The target was UPF0235 protein A4E30_00261, from Archaea, possibly represented here by a single domain. The site comprised one face of a helix rich in glutamate, the loop following it, and nearby stretches from both ends of the chain.

Target sequence: MDLSKCLRPSADGSEMDIIVTPNSTSPGVQGVDPWRHRLVVKVRAPPEGGRANEEVEELLSSVLGAKVTVSRGHTQRMKVVRIQASEDAVKKSLSGGP

Starting antibody Fv: VH: QVQLQESGPGLVKPSETLSLTCTVSGFSVDYLAWHWVRQAPGKGLEWLGVIYGGWATLYNTPFTSRLTISVDTSKNQFSLKLSSVTAADTAVYYCARISYKERSHWGQGTLVTVSS VL: EIVLTQSPDFQSVTPKEKVTITCRASQSVEGSLHWYQQKPDQSPKLLIKHTDDLASGIPSRFSGSGSGTDFTLTINSLEAEDAATYYCQQLYSSSRTFGQGTKLEIK

Computed backbone of the complex, before any changes:
Amino acid sequence: MDLSKCLRPSADGSEMDIIVTPNSTSPGVQGVDPWRHRLVVKVRAPPEGGRANEEVEELLSSVLGAKVTVSRGHTQRMKVVRIQASEDAVKKSLSGGP
Amino acid sequence: QVQLQESGPGLVKPSETLSLTCTVSGFSVDYLAWHWVRQAPGKGLEWLGVIYGGWATLYNTPFTSRLTISVDTSKNQFSLKLSSVTAADTAVYYCARISYKERSHWGQGTLVTVSS
Amino acid sequence: EIVLTQSPDFQSVTPKEKVTITCRASQSVEGSLHWYQQKPDQSPKLLIKHTDDLASGIPSRFSGSGSGTDFTLTINSLEAEDAATYYCQQLYSSSRTFGQGTKLEIK
Repeated sequence: MDLSKCLRPSADGSEMDIIVTPNSTSPGVQGVDPWRHRLVVKVRAPPEGGRANEEVEELLSSVLGAKVTVSRGHTQRMKVVRIQASEDAVKKSLSGGP
Repeated sequence: QVQLQESGPGLVKPSETLSLTCTVSGFSVDYLAWHWVRQAPGKGLEWLGVIYGGWATLYNTPFTSRLTISVDTSKNQFSLKLSSVTAADTAVYYCARISYKERSHWGQGTLVTVSS
Repeated sequence: EIVLTQSPDFQSVTPKEKVTITCRASQSVEGSLHWYQQKPDQSPKLLIKHTDDLASGIPSRFSGSGSGTDFTLTINSLEAEDAATYYCQQLYSSSRTFGQGTKLEIK
């Protein structure tokens, strides 16, 4: 998948633009939305009460093997996450590489 | 309070399938991430895999062809199946909820011996 | 495969002393390294997440440091209850490899 328009370096690692689909029966990472340039993340949690943010953080940290924090868009579907890993490490984890 | 308990046969014959269940209380198994870790007698820890969201899995690379982790929501359980076992699969098996934000929880472990 | 090598394999330690355990990775894992404690006949317990982030409920005498290939777990004033085996684990690759362990015993 091409992360070039949703992933960028930051002071503590990387930032990534995501879009979250709440109330999903099939949670997971779905790929990059080519129109919005955001990583599509489906979560089981409802949108209210902060549970979707907690699930996004746990889901992405499990997939990426790095600490993930929602940094912007706490109440919106379009969010920014901060990742304690380099862009290269994130690309490896999401591409299934080495 | 979250509690995890492993259950399953303590003895499995070579070439058969090792099957374990982790019963979870105090939290829904449908949410977040649930892990299996094992430890051969006198050896170190080995991460096997994780299931999250009730169905999505990530397996340790050498196990991808033999390992299945699944959820039974009605019983609030998650399970491990490891096919084609050998003596090298003899270990204490742990189920765990490993959290980056909250306290982690582990089962007490169950010994599975692979022997004729 | 990323191999984690811990040093020392074993150390006999005195209460109230500072103890340092090292973990060296065969290639960079950046900051994706955890530390676990396992007391005899008990399940493992997460101590340090992501190099230096103390896990919930863990005493402040434990700390972690490092990056890339070289990591350190420090116990600043050893307590008798800290006698255990300590493991590092990398989460950079899907194998999520553990080190071989470092056993601490009280003198």

Residues were numbered sequentially along each chain shown, not by an antibody scheme. H: and L: mark the binder's heavy and light chains, and residues without a prefix belong to the target. Every structure and binding outcome described here was computed, not measured.

In the starting model, the heavy chain lay along the helix from E55 to V63 and reached P27 and R44, while the light chain covered G65 to K67, S86 and A89. This design was the first lead, and each mutant was made from and compared with the current lead.

L:S32→R, in CDR-L1, left the binder predicted to stick about as tightly as before. Serine had hydrogen-bonded to the G65 backbone. Arginine kept that bond, added one to the L64 backbone and lay against A66 and A85. Contacts elsewhere came and went, including the loss of L:Y92 against A89, so gains and losses may have cancelled. Serine was kept.

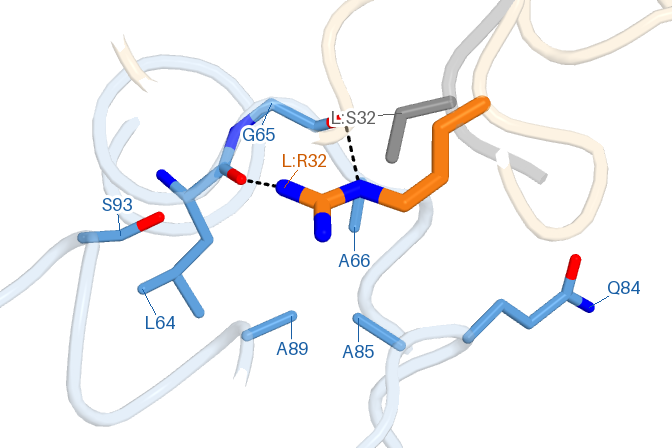
L:S32→R beside L64, G65, A66 and A85, with the old side chain gray, the new one orange and target residues blue. These views use one predicted model apiece and draw its polar contacts as dashes; only those that persist from model to model count as bonds in the text.

The takeaway for L:R96→Y, in CDR-L3, was that predicted binding deteriorated sharply. Arginine had donated a hydrogen bond to the S62 backbone, and the tyrosine mutant could not be placed reliably on the target. A flexible, positive side chain plausibly suited the exposed carbonyls near the helix end better than a rigid ring. Arginine stayed.

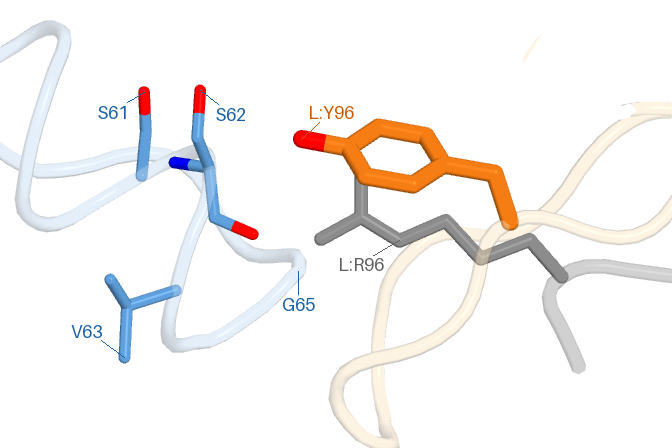
L:R96→Y laid onto the lead's pose, near S61, S62, V63 and G65.

For H:W55→R in CDR-H2 together with L:R96→Q, predicted affinity was flagged steeply down. Tryptophan had rested against S26 and bonded to the P27 backbone, while L:R96 had held S62. No dependable pose emerged to show new contacts, and the loss could not be assigned to either mutation alone. Both were dropped.

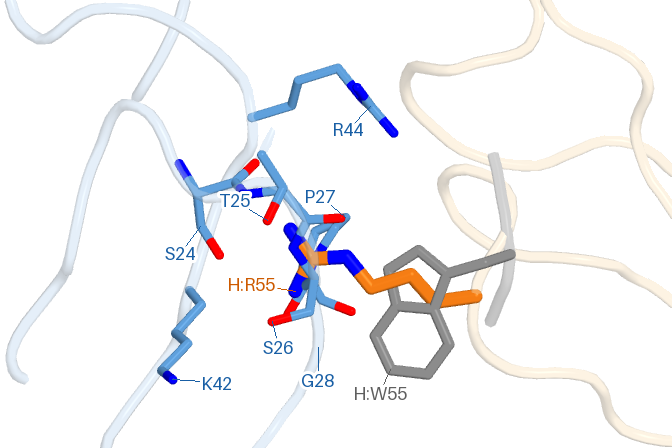
H:W55→R laid onto the lead's pose, near S26, P27 and R44.

H:Y100→F, in CDR-H3, left the modelled grip essentially unchanged. Tyrosine had packed against S61. Phenylalanine touched both S61 and S62, and its backbone bonded to E58. The hydroxyl therefore seemed dispensable, but removing it offered no clear advantage, and the current lead stood.

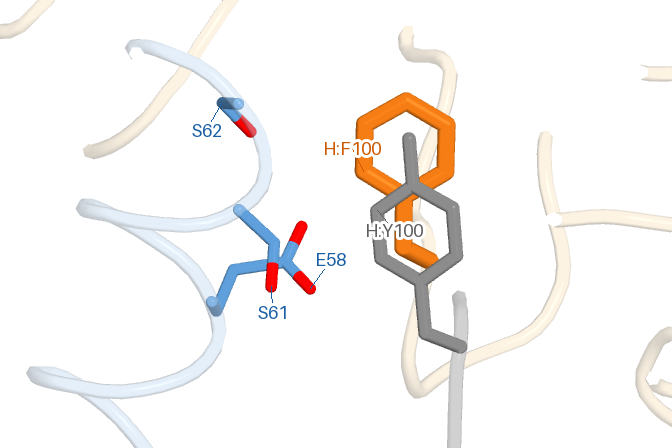
H:Y100→F beside E58, S61 and S62.

With H:G53→I, in CDR-H2, predicted binding improved greatly. Both glycine and isoleucine only grazed P27, so direct contact did not explain the gain. The pose shifted, however: H:Y31 met P27 and hydrogen-bonded to E55, and H:Y52 bonded to the S62 backbone while leaving L59. H:L32 lost its packing against E55 and E58. Replacing flexible glycine with a branched residue may have restricted the loop and reseated the binder. This mutant became the current lead.

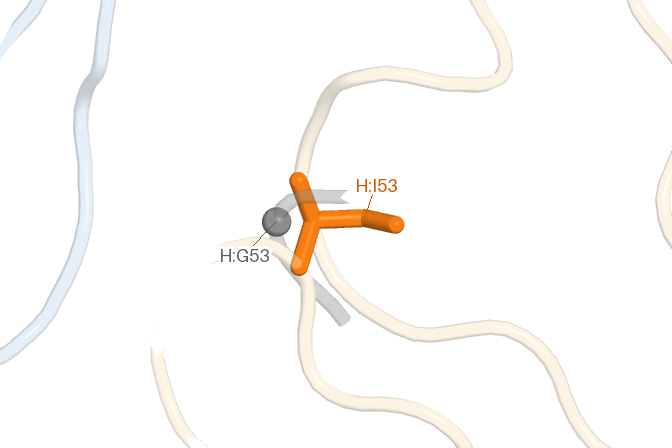
H:G53→I with the old binder laid onto the new pose, and no target residue close enough to draw.

The pair H:I53→N and L:R96→F sent predicted affinity far down. In the current lead, H:I53 only brushed P27, and L:R96 only brushed S62 and V63, yet the mutant had no trustworthy pose. Such light contacts explained little. The result echoed the earlier aromatic replacement of L:R96, although losing isoleucine could also have mattered. Neither mutation was retained.

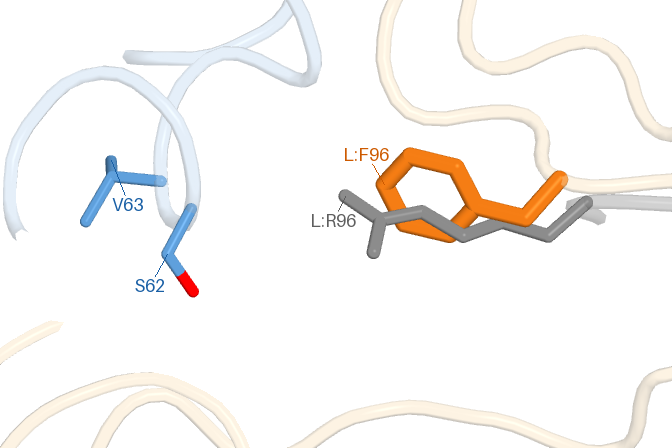
L:R96→F beside S62 and V63.

Put simply, H:W55→S combined with L:H50→E in CDR-L2 was predicted to make the binder stick much less tightly. Tryptophan by now lay among M1, V29, Q30, V63, L94, G97 and P98, and histidine rested on A66 and K67. The mutant's placement was too uncertain to read contacts from. Lost packing at either position was a possible cause, and the pair was set aside.

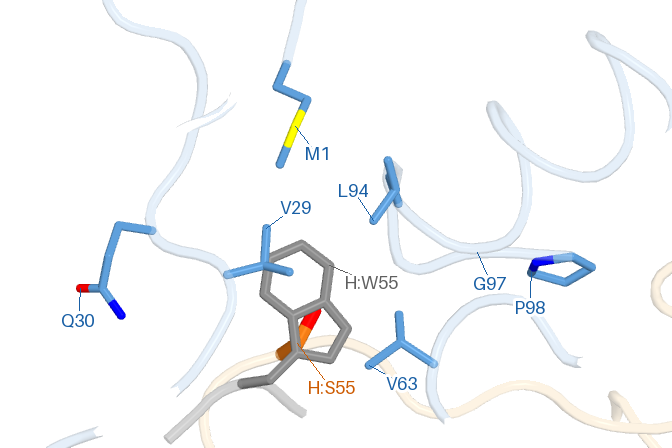
H:W55→S among M1, V29, V63, L94 and P98.

The takeaway for H:S99→N, in CDR-H3, was that computed binding held steady. Serine had hydrogen-bonded to E58, whereas asparagine simply leaned against it. That particular bond apparently contributed little, or the new packing made up for it. Serine remained.

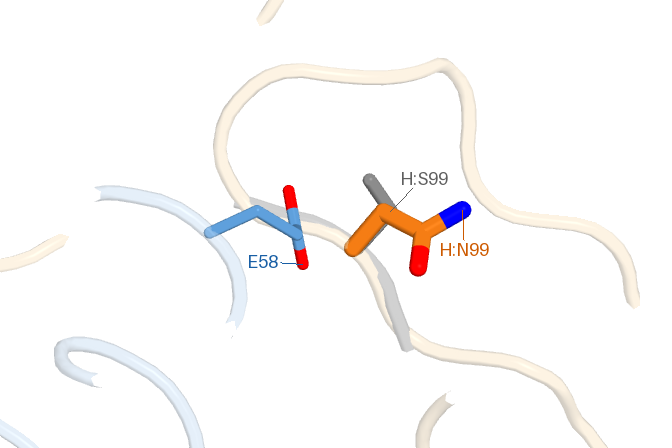
H:S99→N beside E58.

For H:L32→T, in CDR-H1, predicted affinity read flat. Leucine had made only glancing contact with E58 and L59, and threonine just reached L59. With so little packing at stake, a smaller, more polar residue seemed to cost little. The mutation was not carried forward.

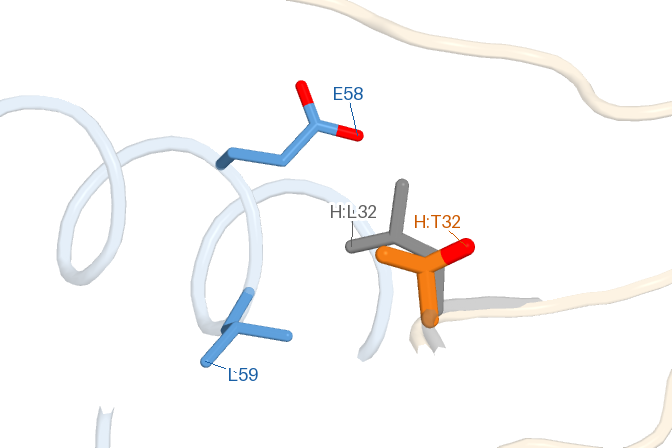
H:L32→T beside E58 and L59.

After L:Y92→F, in CDR-L3, the binder was expected to hold on much as before. Both rings packed against A89, suggesting that this small nonpolar contact had no need of the hydroxyl. Tyrosine was kept.

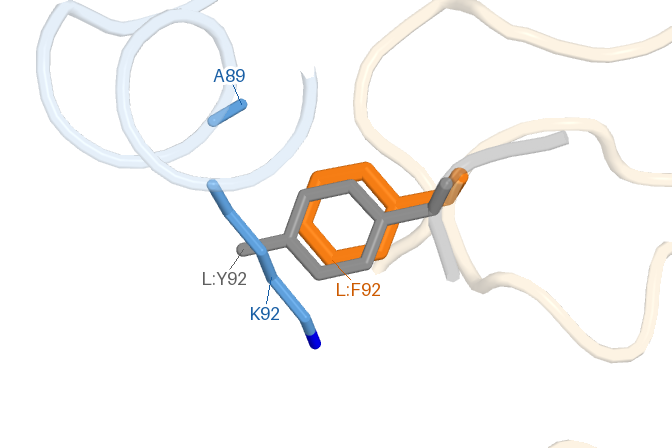
L:Y92→F beside A89 and K92.

With L:D53→R, in CDR-L2, predicted binding deteriorated. Aspartate had formed a salt bridge with K67. Arginine still touched that lysine but brought a positive charge close to it. Exchanging attraction for repulsion probably outweighed the packing, including a new contact between L:E30 and A85. Aspartate stayed.

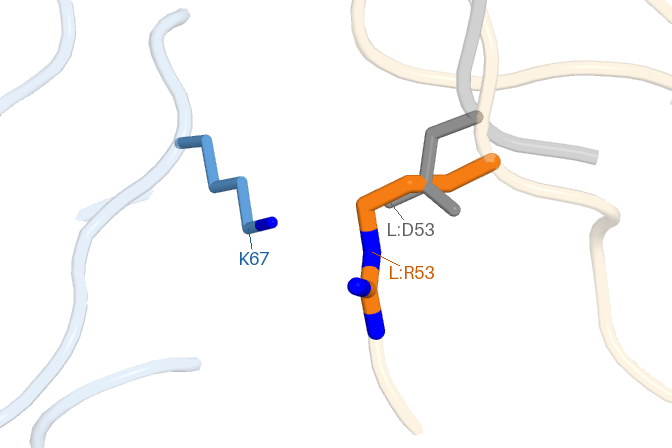
L:D53→R beside K67.

For L:G31→F in CDR-L1 together with L:S94→K in CDR-L3, predicted affinity was flagged up. Neither original residue had touched the target consistently. Phenylalanine now lay against Q84 and lysine against S93. Elsewhere, L:H50 gained a hydrogen bond to the K67 backbone, and L:R96 bonded to the backbones of S62 and V63. The longer side chains may have widened the interface and settled the light chain, though their separate contributions were unknown. Both entered the current lead.

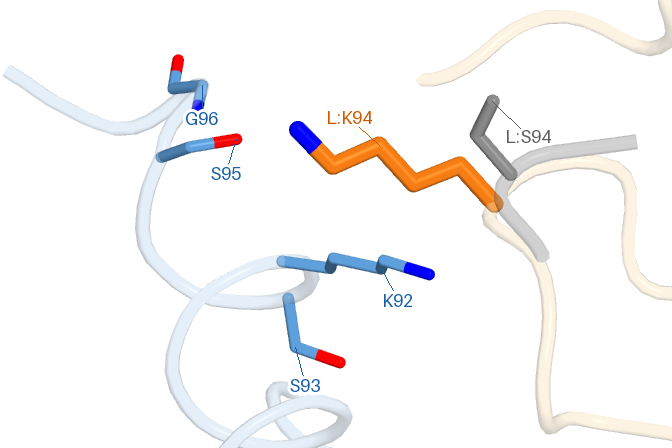
L:S94→K beside K92, S93, S95 and G96.

H:Y31→W, in CDR-H1, made no real difference to how tightly the binder was predicted to stick. Tryptophan preserved tyrosine's packing against P27, R44 and E55 but lacked its hydrogen bond to E55. A new salt bridge between H:D30 and R44 may have compensated. The current lead was unchanged.

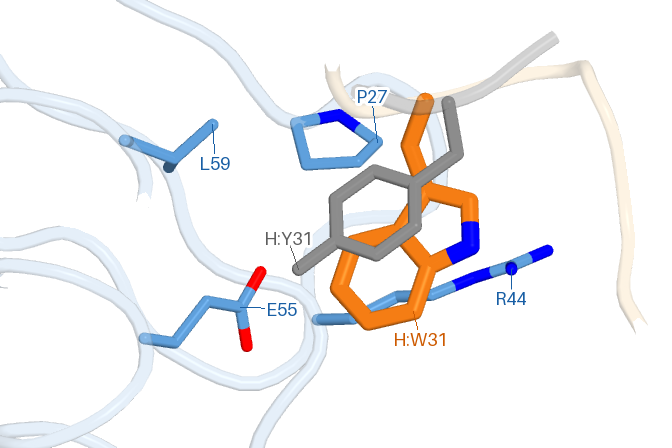
H:Y31→W beside P27, R44, E55 and L59.

The takeaway for H:Y52→I, in CDR-H2, was that predicted binding improved. Isoleucine still packed against S62 and V63, although tyrosine's bond to the S62 backbone disappeared, as did the bond from H:Y31 to E55. In return, R44 gained a hydrogen bond from H:S28 and a salt bridge with H:D30, and H:L32 met E58. The more compact side chain may have let neighbouring CDR-H1 settle more favorably. This mutant became the current lead.

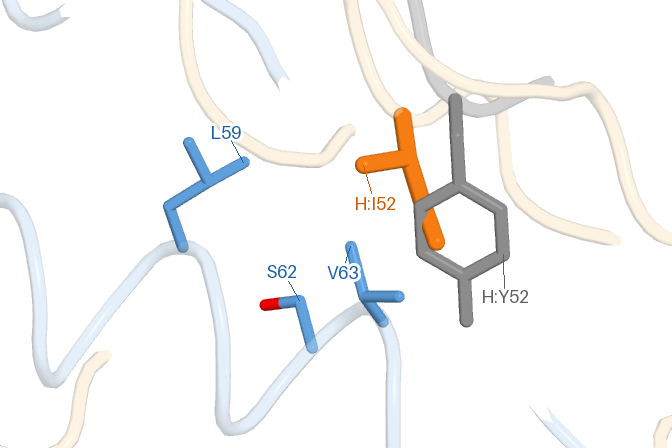
H:Y52→I beside L59, S62 and V63.

For H:W55→T, predicted affinity stayed about level. Tryptophan had covered M1, V29, V63, L94, G97 and P98. Threonine kept only V29 and V63 and added a hydrogen bond to the V29 backbone, while H:G54 lost its own backbone bond to V29. The large ring thus appeared unnecessary in this lead, which cautioned against blaming H:W55 alone for the earlier paired losses. Tryptophan was retained.

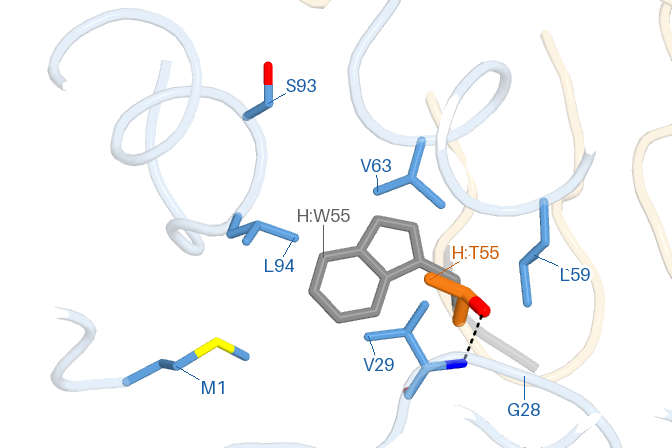
H:W55→T among M1, V29, V63 and L94.

The best design overall was the lead carrying H:Y52→I, H:G53→I, L:G31→F and L:S94→K. It was predicted to bind far better than the start, and its interface was modelled with confidence.

Final antibody Fv: VH: QVQLQESGPGLVKPSETLSLTCTVSGFSVDYLAWHWVRQAPGKGLEWLGVIIIGWATLYNTPFTSRLTISVDTSKNQFSLKLSSVTAADTAVYYCARISYKERSHWGQGTLVTVSS VL: EIVLTQSPDFQSVTPKEKVTITCRASQSVEFSLHWYQQKPDQSPKLLIKHTDDLASGIPSRFSGSGSGTDFTLTINSLEAEDAATYYCQQLYSKSRTFGQGTKLEIK

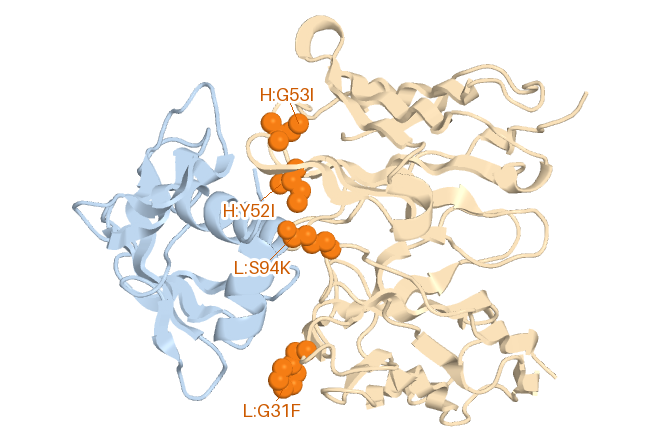
The whole final complex, with the target pale blue, the binder pale orange and side chains that differ from the start as orange spheres.

On the heavy chain, the predictions favored branched hydrophobic residues at H:52 and H:53. Isoleucine at H:52 packed against S62 and V63, while at H:53 it gave the largest predicted gain, apparently through loop shape. Around them, H:S28, acidic H:D30 and aromatic H:Y31 engaged R44, positive H:K101 paired with E57, and H:W55 covered V29 and V63. There was latitude for another ring at H:31 or H:100, threonine at H:32 or H:55, and asparagine at H:99, each in the lead where it was tried.

On the light chain, the predictions favored arginine at L:96 for the S62 and V63 backbones, an acid at L:53 facing K67, and phenylalanine at L:31 together with lysine at L:94 to reach Q84 and S93. L:E30, L:S32 and L:H50 supplied further hydrogen bonds to the target backbone, and either tested ring served at L:92. The predictions argued against a positive charge at L:53, against replacing L:R96, particularly with an aromatic ring, and against combining serine at H:55 with glutamate at L:50.